# Mutating an antibody Fv against S-adenosylmethionine decarboxylase proenzyme

The target is S-adenosylmethionine decarboxylase proenzyme from Chloroflexota.

Target sequence: MNQLEPLGILILKSLGTQILLDLENCNSDILDDIDLIKTILKEAASLSGATIIGETFHKFQPVGVTGVVSIAESHICIHTWPEYSYASVDIFSCGDDFNLETASQIIGERLESTDSFSRVIERGLRDGQSNEDSNK

Starting Fv, numbered sequentially along each chain: VH: EVQLVESGGGLVQPGGSLRLSCAASGFPYEFGPAHWVRQAPGKGLEWVASISDVRLRTSYADSVKGRFTISADTSKNTAYLQMNSLRAEDTAVYYCARRVWVFVSEGRNTNLTYWGQGTLVTVSS VL: DIQMTQSPSSLSASVGDRVTITCRASQSIGNNLAWYQQKPGSAPSLLIYSASRLQSGVPSRFSGSRSGTDFTLTISSLQPEDFATYYCQQSFNIKRLTFGQGTKVEIK

Predicted complex (target, then binder):
């Protein structure tokens, strides 16, 4: 990160970054397999530099899985619709140790998605503030 | 840098066996799905076998079922093709290929296939 | 199985010609099609992915398009270095990869 603010320009920074993945044409058998979904998300987190602190997964009737992997700095959430071969995934991080791109690549690959769309959202934007006084 | 390196090709008599290796490096994770594709002299590309990185599920072309076995060692990021009961028509350059889901920060993601440089297998008496 | 029907199997053209190669999928595959160029003695190299997107470093004279299950590779002005064999490849079904039979482009 560059630390240069020499021109008085407002510094835009965020408290966190969120990736939203719409994964289409996934493998429906994988999407309906709660144990495999759990493995995929946990491995995506671990291989991307995260420390897992918790998890919650639920299998729905007649089909579908929802899950959350809690990470020291973030989370990964998924909800699957095997009947549409679709999964929604969100990945949120407040720090630098978790590689969101790598996590996204592992999940997209292992759900076997062949058509997908992503959005990146900066959360908690801080602009117009450059006060270094001790009133903090 | 993405690299796929095949090895293990050579000359073998009909009915013989060879094992091909495909070592991968430079991917964003330790292992991904692998494919073997071959090209006989003067001919087109023919898919041979695939192994998924999800529970190592395998699939084979009809022409090699029962004779070839694809496998992987995920700790070495390496896929193998065990070729048994080799025939003259198995003579080809064998390419390793890997499908990679490519993240794009905004917009539509895609899949790319990376190729190795190939290893020649010659089945001749 | 998904079958890819590629045509023509070969063609001859002059430098500067517009060249069109087609590939038809036996079922809907969306945009999951790639085009490869292969020169003698080399591995295939990627030209077009996702039906219409140019790979980095590929000249802009190459383009790809889709209409339903019909896919087209176009070379707008053929150059001497474009003498090669071209293949389409579907990436929709990852259990079985399928290639077109190839199109050999020969320069007159």
């Amino acid at each position: 990160m560059n630390q240069l603010e020499p021109l008085g320009i407002l510094i835009l920074k965020s408290l966190g970054t969120q990736i939203l993945l719409d994964l289409e044409n996934c493998n429906s058998d994988i999407l309906d397999d709660i144990d495999l979904i759990k493995t995929i998300l946990k491995e995506a987190a671990s291989l991307s530099g995260a420390t897992i602190i918790g998890e919650t997964f639920h299998k729905f009737q007649p089909v579908g899985v929802t899950g959350v992997v809690s990470i020291a700095e973030s989370h990964i959430c998924i909800h699957t619709w095997p009947e549409y071969s679709y999964a929604s995934v969100d990945i949120f991080s407040c720090g630098d140790d978790f590689n969101l791109e790598t996590a996204s690549q592992i999940i997209g690959e292992r759900l076997e998605s062949t058509d997908s769309f992503s959005r990146v959202i900066e959360r908690g934007l801080r602009d117009g503030q450059s006060n270094e006084d001790s009133n903090k | 840098e993405v690299q796929l390196v095949e090895s293990g090709g050579g000359l073998v008599q009909p009915g013989g066996s060879l094992r091909l290796s495909c070592a991968a490096s430079g991917f964003p994770y330790e292992f991904g799905p692998a494919h073997w594709v071959r090209q006989a002299p003067g001919k087109g590309l023919e898919w041979v076998a695939s192994i998924s990185d999800v529970r190592l599920r395998t699939s084979y072309a009809d022409s090699v079922k029962g004779r070839f076995t694809i496998s992987a060692d995920t700790s070495k990021n390496t896929a193998y093709l065990q070729m048994n009961s080799l025939r003259a028509e198995d003579t080809a350059v064998y390419y390793c290929a890997r499908r990679v889901w490519v993240f794009v920060s905004e917009g539509r993601n895609t899949n790319l296939t990376y190729w190795g440089q190939g290893t020649l297998v010659t089945v001749s008496s | 199985d998904i079958q890819m029907t590629q045509s023509p199997s070969s063609l001859s053209a002059s430098v500067g010609d517009r060249v069109t190669i087609t590939c038809r999928a036996s079922q809907s595959i969306g945009n999951n099609l790639a085009w490869y160029q292969q020169k003698p003695g080399s591995a295939p190299s990627l030209l077009i992915y996702s039906a219409s997107r140019l790979q980095s470093g590929v000249p802009s004279r190459f383009s790809g398009s889709r209409s339903g299950t019909d896919f087209t590779l176009t070379i707008s002005s053929l150059q001497p270095e474009d003498f090669a064999t071209y293949y389409c490849q579907q990436s929709f079904n990852i259990k079985r990869l399928t290639f077109g039979q190839g199109t050999k482009v020969e320069i007159k």

Every structure here, and every gain or loss in binding, is a computational estimate rather than a measurement.

## The target's strand and neighboring helix

Mutant 1: H:R57D, H:V100Y and H:G107P versus the starting design -> predicted far worse. (H: and L: mark the binder's heavy and light chains; target residues carry no prefix.) No reliable pose emerges. The backbone of H:Gly107 originally hydrogen-bonds to Ser118 on a target strand, a pairing that proline, rigid and lacking an amide hydrogen, may disrupt. H:Asp57 also puts an acid where arginine forms a salt bridge with Glu112.

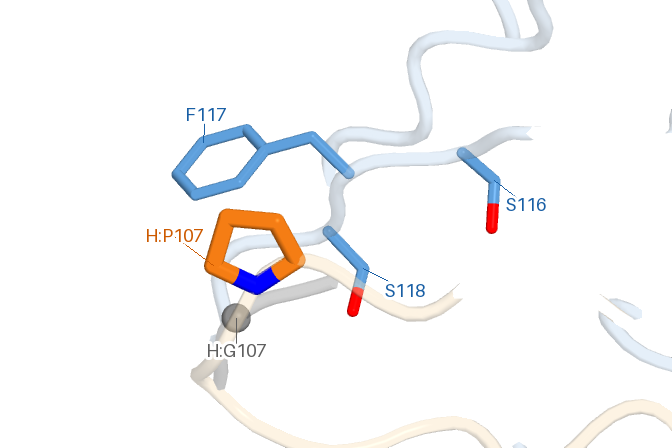
H:G107P beside Ser116, Phe117 and Ser118, with the old side chain gray, the new one orange and target residues blue. Dashes in these pictures mark polar contacts in a single prediction; the text counts only contacts that most of the models share.

In mutant 2, H:F31L, H:N109V and L:F92Y are expected to raise affinity. H:Val109 keeps the backbone pairing with Ser116 and trades a side-chain hydrogen bond for packing against Ser116 and Phe117, plausibly a good use of a strand-favoring residue. L:Tyr92 adds a backbone hydrogen bond to Asn25, while H:Leu31 only grazes Glu109. Nearby, H:Glu30 takes over the Arg110 salt bridge from H:Asp53, and the H:Gly32 backbone bonds to Glu109. The mutations share the credit and carry forward as the running best.

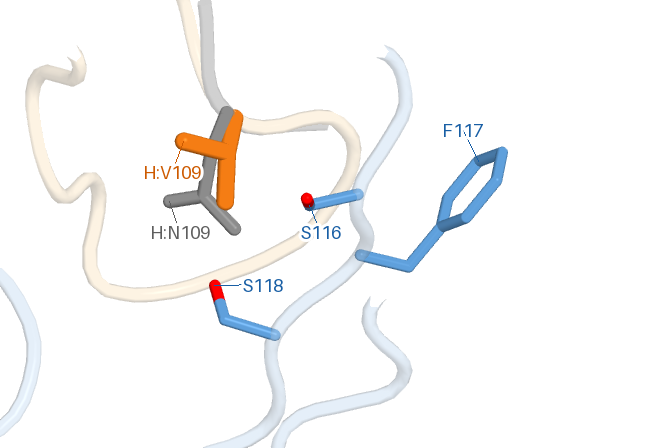
H:N109V beside Ser116, Phe117 and Ser118.

Adding H:E30R, H:R99Q and L:Y92L (mutant 3) should make binding much weaker. The complex cannot be placed with confidence. In the running best, H:Glu30 pairs with Arg110, H:Arg99 with Glu109, and L:Tyr92 rests on Asn25. Reversing the charge next to Arg110 is a plausible cause, though it is not tested alone.

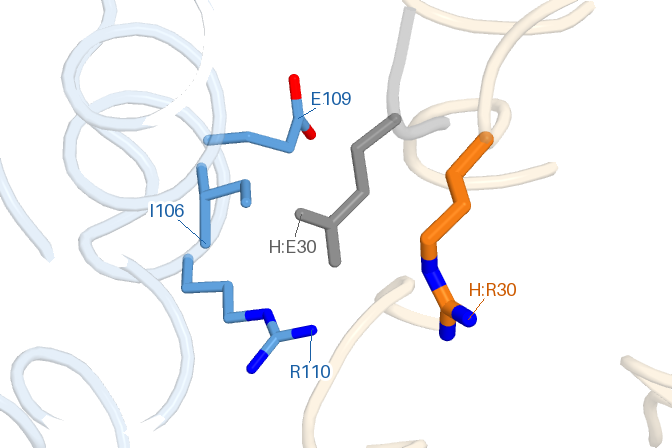
H:E30R overlaid on the earlier pose, near Ile106, Glu109 and Arg110.

Mutant 4: H:W101K and L:S91H versus the running best -> predicted far worse, with no dependable pose. H:Trp101 lies between helix residues Ser104, Gln105, Gly108 and Glu109 and strand residues Leu21, Leu23 and Ser116. A slender, charged lysine probably cannot fill that space as the broad indole does. L:Ser91 hardly reaches Thr114, making it the less likely culprit.

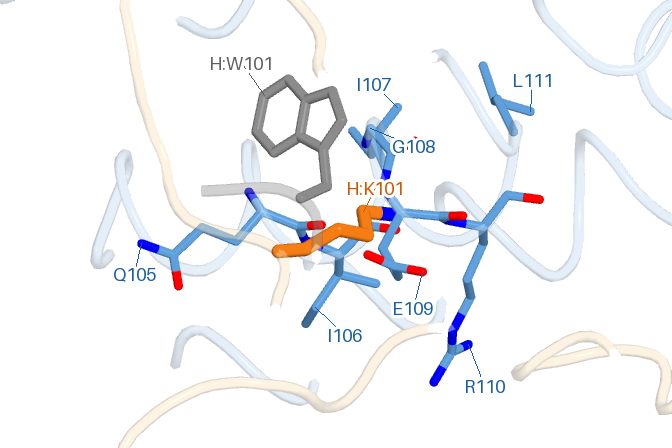
H:W101K overlaid on the earlier pose, near Gln105, Gly108 and Glu109.

## Charged edges and the CDR-H3 backbone

In mutant 5, H:R55S and H:R108N are expected to lower affinity sharply. The binding mode becomes uncertain. H:Arg55 had paired with Asp33 and leaned on Leu36, and H:Arg108 had paired with Asp115. Short, neutral side chains cannot supply those salt bridges, which may account for the drop.

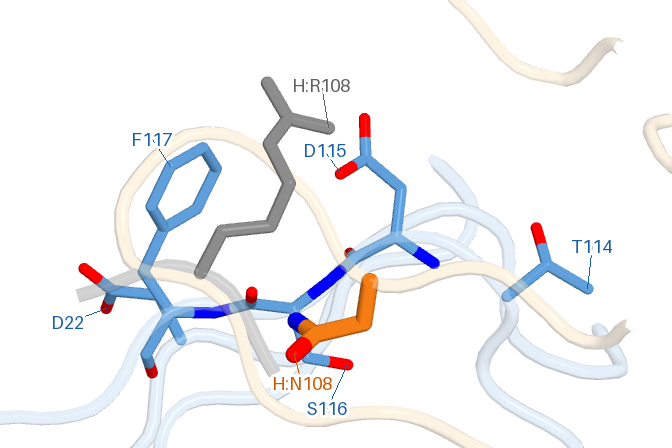
H:R108N overlaid on the earlier pose, near Asp115 and Phe117.

Adding H:G32T, H:R57K and H:E106D (mutant 6) should make binding far weaker. Without a trustworthy pose, only the old contacts offer clues. Threonine may crowd the spot where the H:Gly32 backbone meets Glu109. Aspartate may be too short to lie along Arg119 and reach the Val120 backbone as H:Glu106 does.

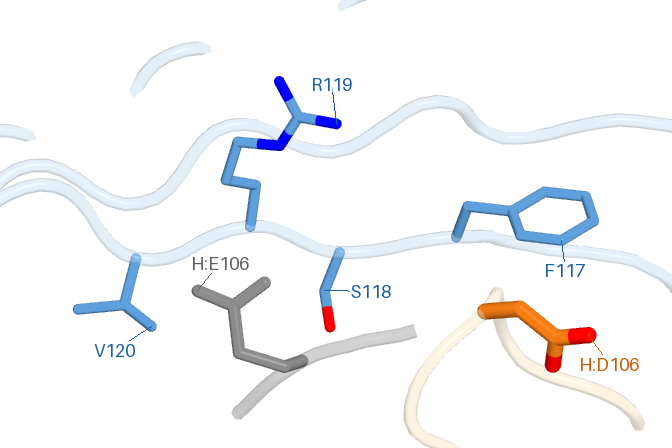
H:E106D overlaid on the earlier pose, near Arg119 and Val120.

Mutant 7: H:S105R, H:R108S and H:V109N versus the running best -> predicted worse. H:Arg105 gains packing against Val120, but H:Ser108 gives up the Asp115 salt bridge. H:Asn109 regains its hydrogen bond to Ser116 at the cost of valine's packing on Ser116 and Phe117. The losses along this strand appear to outweigh the gains.

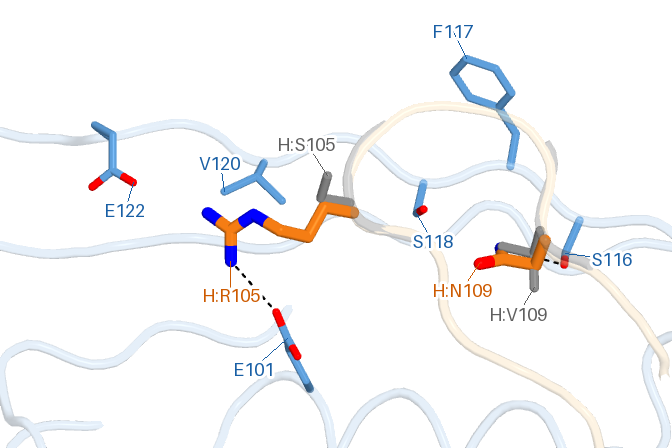
H:V109N and H:S105R beside Ser116, Phe117 and Val120.

In mutant 8, H:Y29F and H:V109G are expected to lower affinity greatly, and no convincing complex forms. H:Tyr29, which sits against Gln105, loses only its hydroxyl. Glycine removes the side chain that covers Ser116 and Phe117, and its flexibility may also loosen the backbone pairing.

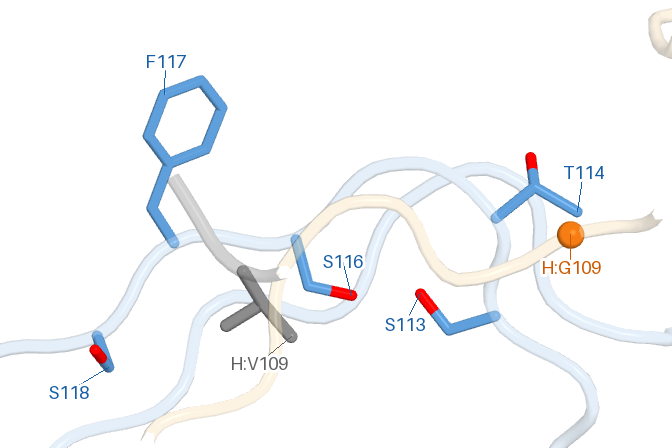
H:V109G overlaid on the earlier pose, near Ser116 and Phe117.

Adding H:G32K, H:R57I and L:Y92M (mutant 9) should make binding much weaker. The pose is unresolved. As in mutant 6, a side chain replaces H:Gly32 next to Glu109, suggesting limited room there. Methionine also removes the ring lying on Asn25, whereas H:Arg57 has little contact to lose in the running best.

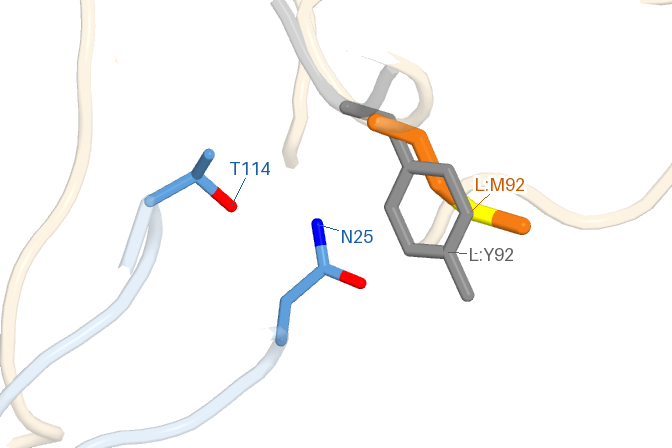
L:Y92M overlaid on the earlier pose, near Asn25 and Thr114.

Mutant 10: H:G32T, H:V104I and H:S105T versus the running best -> predicted far worse, again without a credible pose. The CDR-H3 mutations are conservative: H:Val104 bonds to Ser118 through its backbone, and H:Ser105 only skims the strand. Suspicion therefore returns to the loss of H:Gly32, although no mutant isolates it.

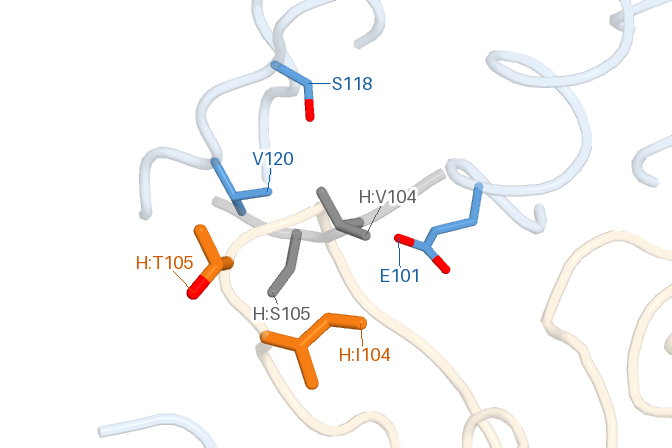
H:S105T and H:V104I beside Glu101, Ser118 and Val120.

## The helical face around Arg110 and Glu109

In mutant 11, H:S52N, H:V54F and H:S105R are expected to raise affinity. H:Phe54 keeps valine's contacts with Leu36 and Arg110 and reaches Ile40 in place of Ile30, so its larger ring may cover this nonpolar patch better. H:Asn52 preserves the hydrogen bond to Glu112. H:Arg105 forms salt bridges with Glu101 and Glu122 and pairs with the Val120 backbone, interactions it lacks in mutant 7. Although H:Arg55 lets go of Asp33, this set becomes the running best.

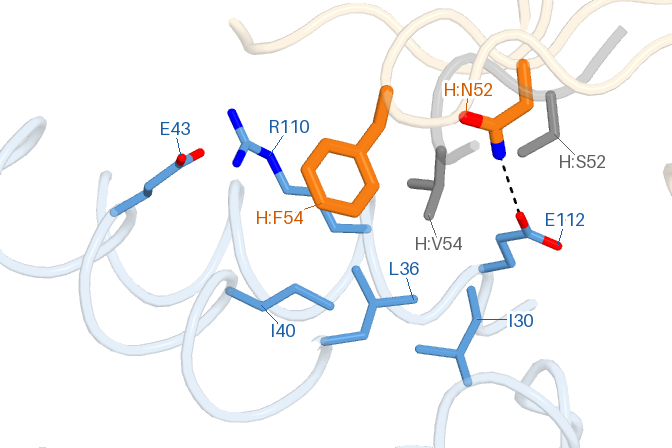
H:V54F and H:S52N beside Leu36, Ile40, Arg110 and Glu112.

Adding H:R99F and H:V104I (mutant 12) should make binding weaker. H:Phe99 loses arginine's salt bridge to Glu109 and hydrogen bond to the Ser113 backbone, while H:Ile104 retains the Ser118 bond. H:Glu30 also slips away from Gln105 and Ile106. The rigid ring may fit poorly, but the contacts do not settle the cause.

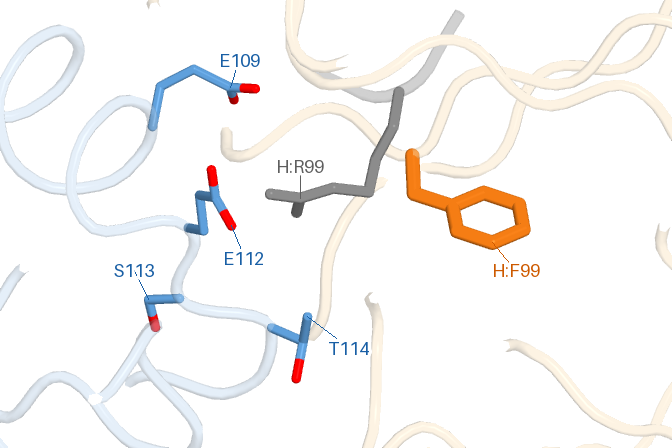
H:R99F beside Glu109 and Ser113.

Mutant 13: H:L31Y, H:F54I and H:R99D versus the running best -> predicted far worse. No pose is reliable. H:Asp99 would bring a negative charge toward Glu109, and H:Ile54 may cover Leu36 and Ile40 less fully than phenylalanine. H:Leu31 makes too little contact to indicate what tyrosine does there.

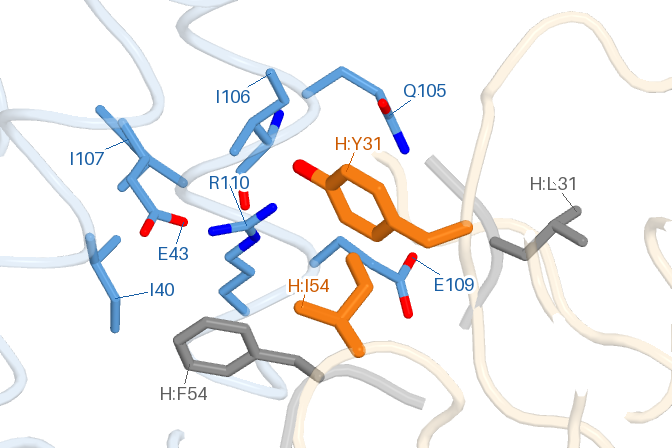
H:F54I and H:L31Y overlaid on the earlier pose, near Ile40, Glu109 and Arg110.

## Asp115 and the light-chain side

In mutant 14, H:E30Y, H:R108M and L:Y92H are expected to lower affinity. The binder shifts, with H:Tyr30 moving onto Leu47 and H:Met108 onto Leu21, Ser104 and Gln105. Their former salt bridges to Arg110 and Asp115 disappear, H:His92 only brushes Asn25, and H:Trp101 leaves Leu23. The new packing apparently does not compensate.

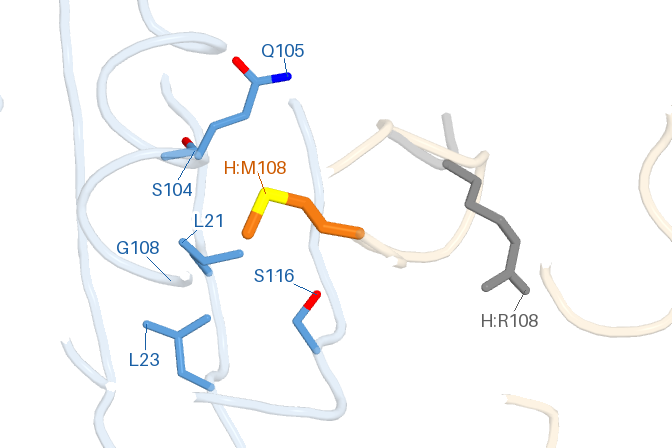
H:R108M near Leu21, Ser104 and Gln105, with the old binder overlaid on the new pose.

Adding H:R99L and L:G30R (mutant 15) should make binding tighter. Where glycine made no lasting contact, L:Arg30 lies against Glu24 and forms a salt bridge with Asp115, a good electrostatic match for this acidic patch. H:Leu99 gives up the bonds to Glu109 and Ser113, so they are dispensable in this combination. Elsewhere, H:Arg57 regains Glu112, H:Thr110 meets Asp115 and H:Asn111 pairs backbones with Thr114. Both mutations carry forward, with their separate contributions unknown.

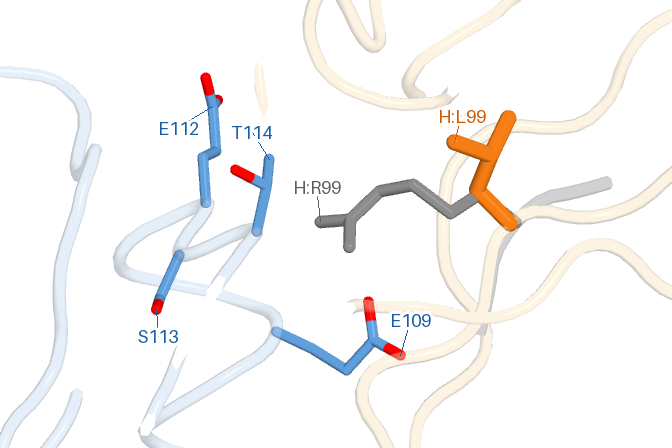
H:R99L beside Glu109 and Ser113.

## The whole interface

Mutant 15 is the overall best and is predicted to bind far better than the start. It carries H:F31L, H:S52N, H:V54F, H:R99L, H:S105R, H:N109V, L:G30R and L:F92Y.

Final Fv: VH: EVQLVESGGGLVQPGGSLRLSCAASGFPYELGPAHWVRQAPGKGLEWVASINDFRLRTSYADSVKGRFTISADTSKNTAYLQMNSLRAEDTAVYYCARLVWVFVREGRVTNLTYWGQGTLVTVSS VL: DIQMTQSPSSLSASVGDRVTITCRASQSIRNNLAWYQQKPGSAPSLLIYSASRLQSGVPSRFSGSRSGTDFTLTISSLQPEDFATYYCQQSYNIKRLTFGQGTKVEIK

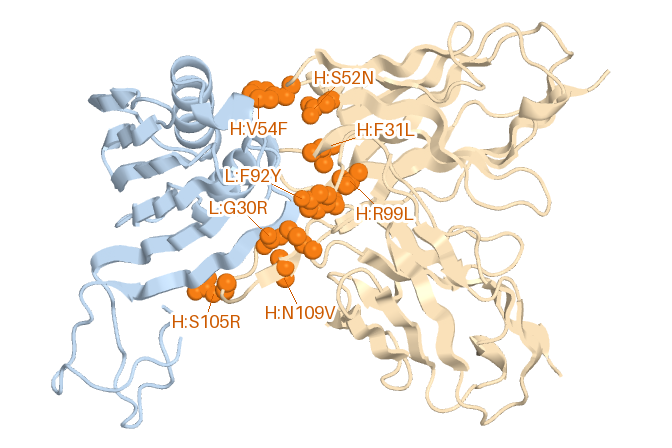
The final complex, with the target pale blue, the binder pale orange and side chains that differ from the start as orange spheres.

The predictions favor a CDR-H3 whose backbone pairs with the target strand from Thr114 to Val120, with a large aromatic, H:Trp101, lodged between helix and sheet and H:Phe103 against Ile19. Along that pairing, they favor a small H:Gly107 and a branched, nonpolar H:Val109. On either flank, rings suit H:54, over Leu36 and Ile40, and L:92, over Asn25.

Favored charges complement the target: glutamate at H:30 for Arg110, arginines at H:108 and L:30 for Asp115, and arginines at H:55 and H:57 for Glu112. The role of charge at H:105 is less certain, since its salt bridges are absent from the final model, and H:99 can do without charge, accepting leucine.

Because mutations always come in groups, the warnings are inferences. The predictions disfavor a side chain at H:32, lysine at H:101, proline at H:107, glycine at H:109, loss of H:Arg108, and like charges facing Arg110 or Glu109.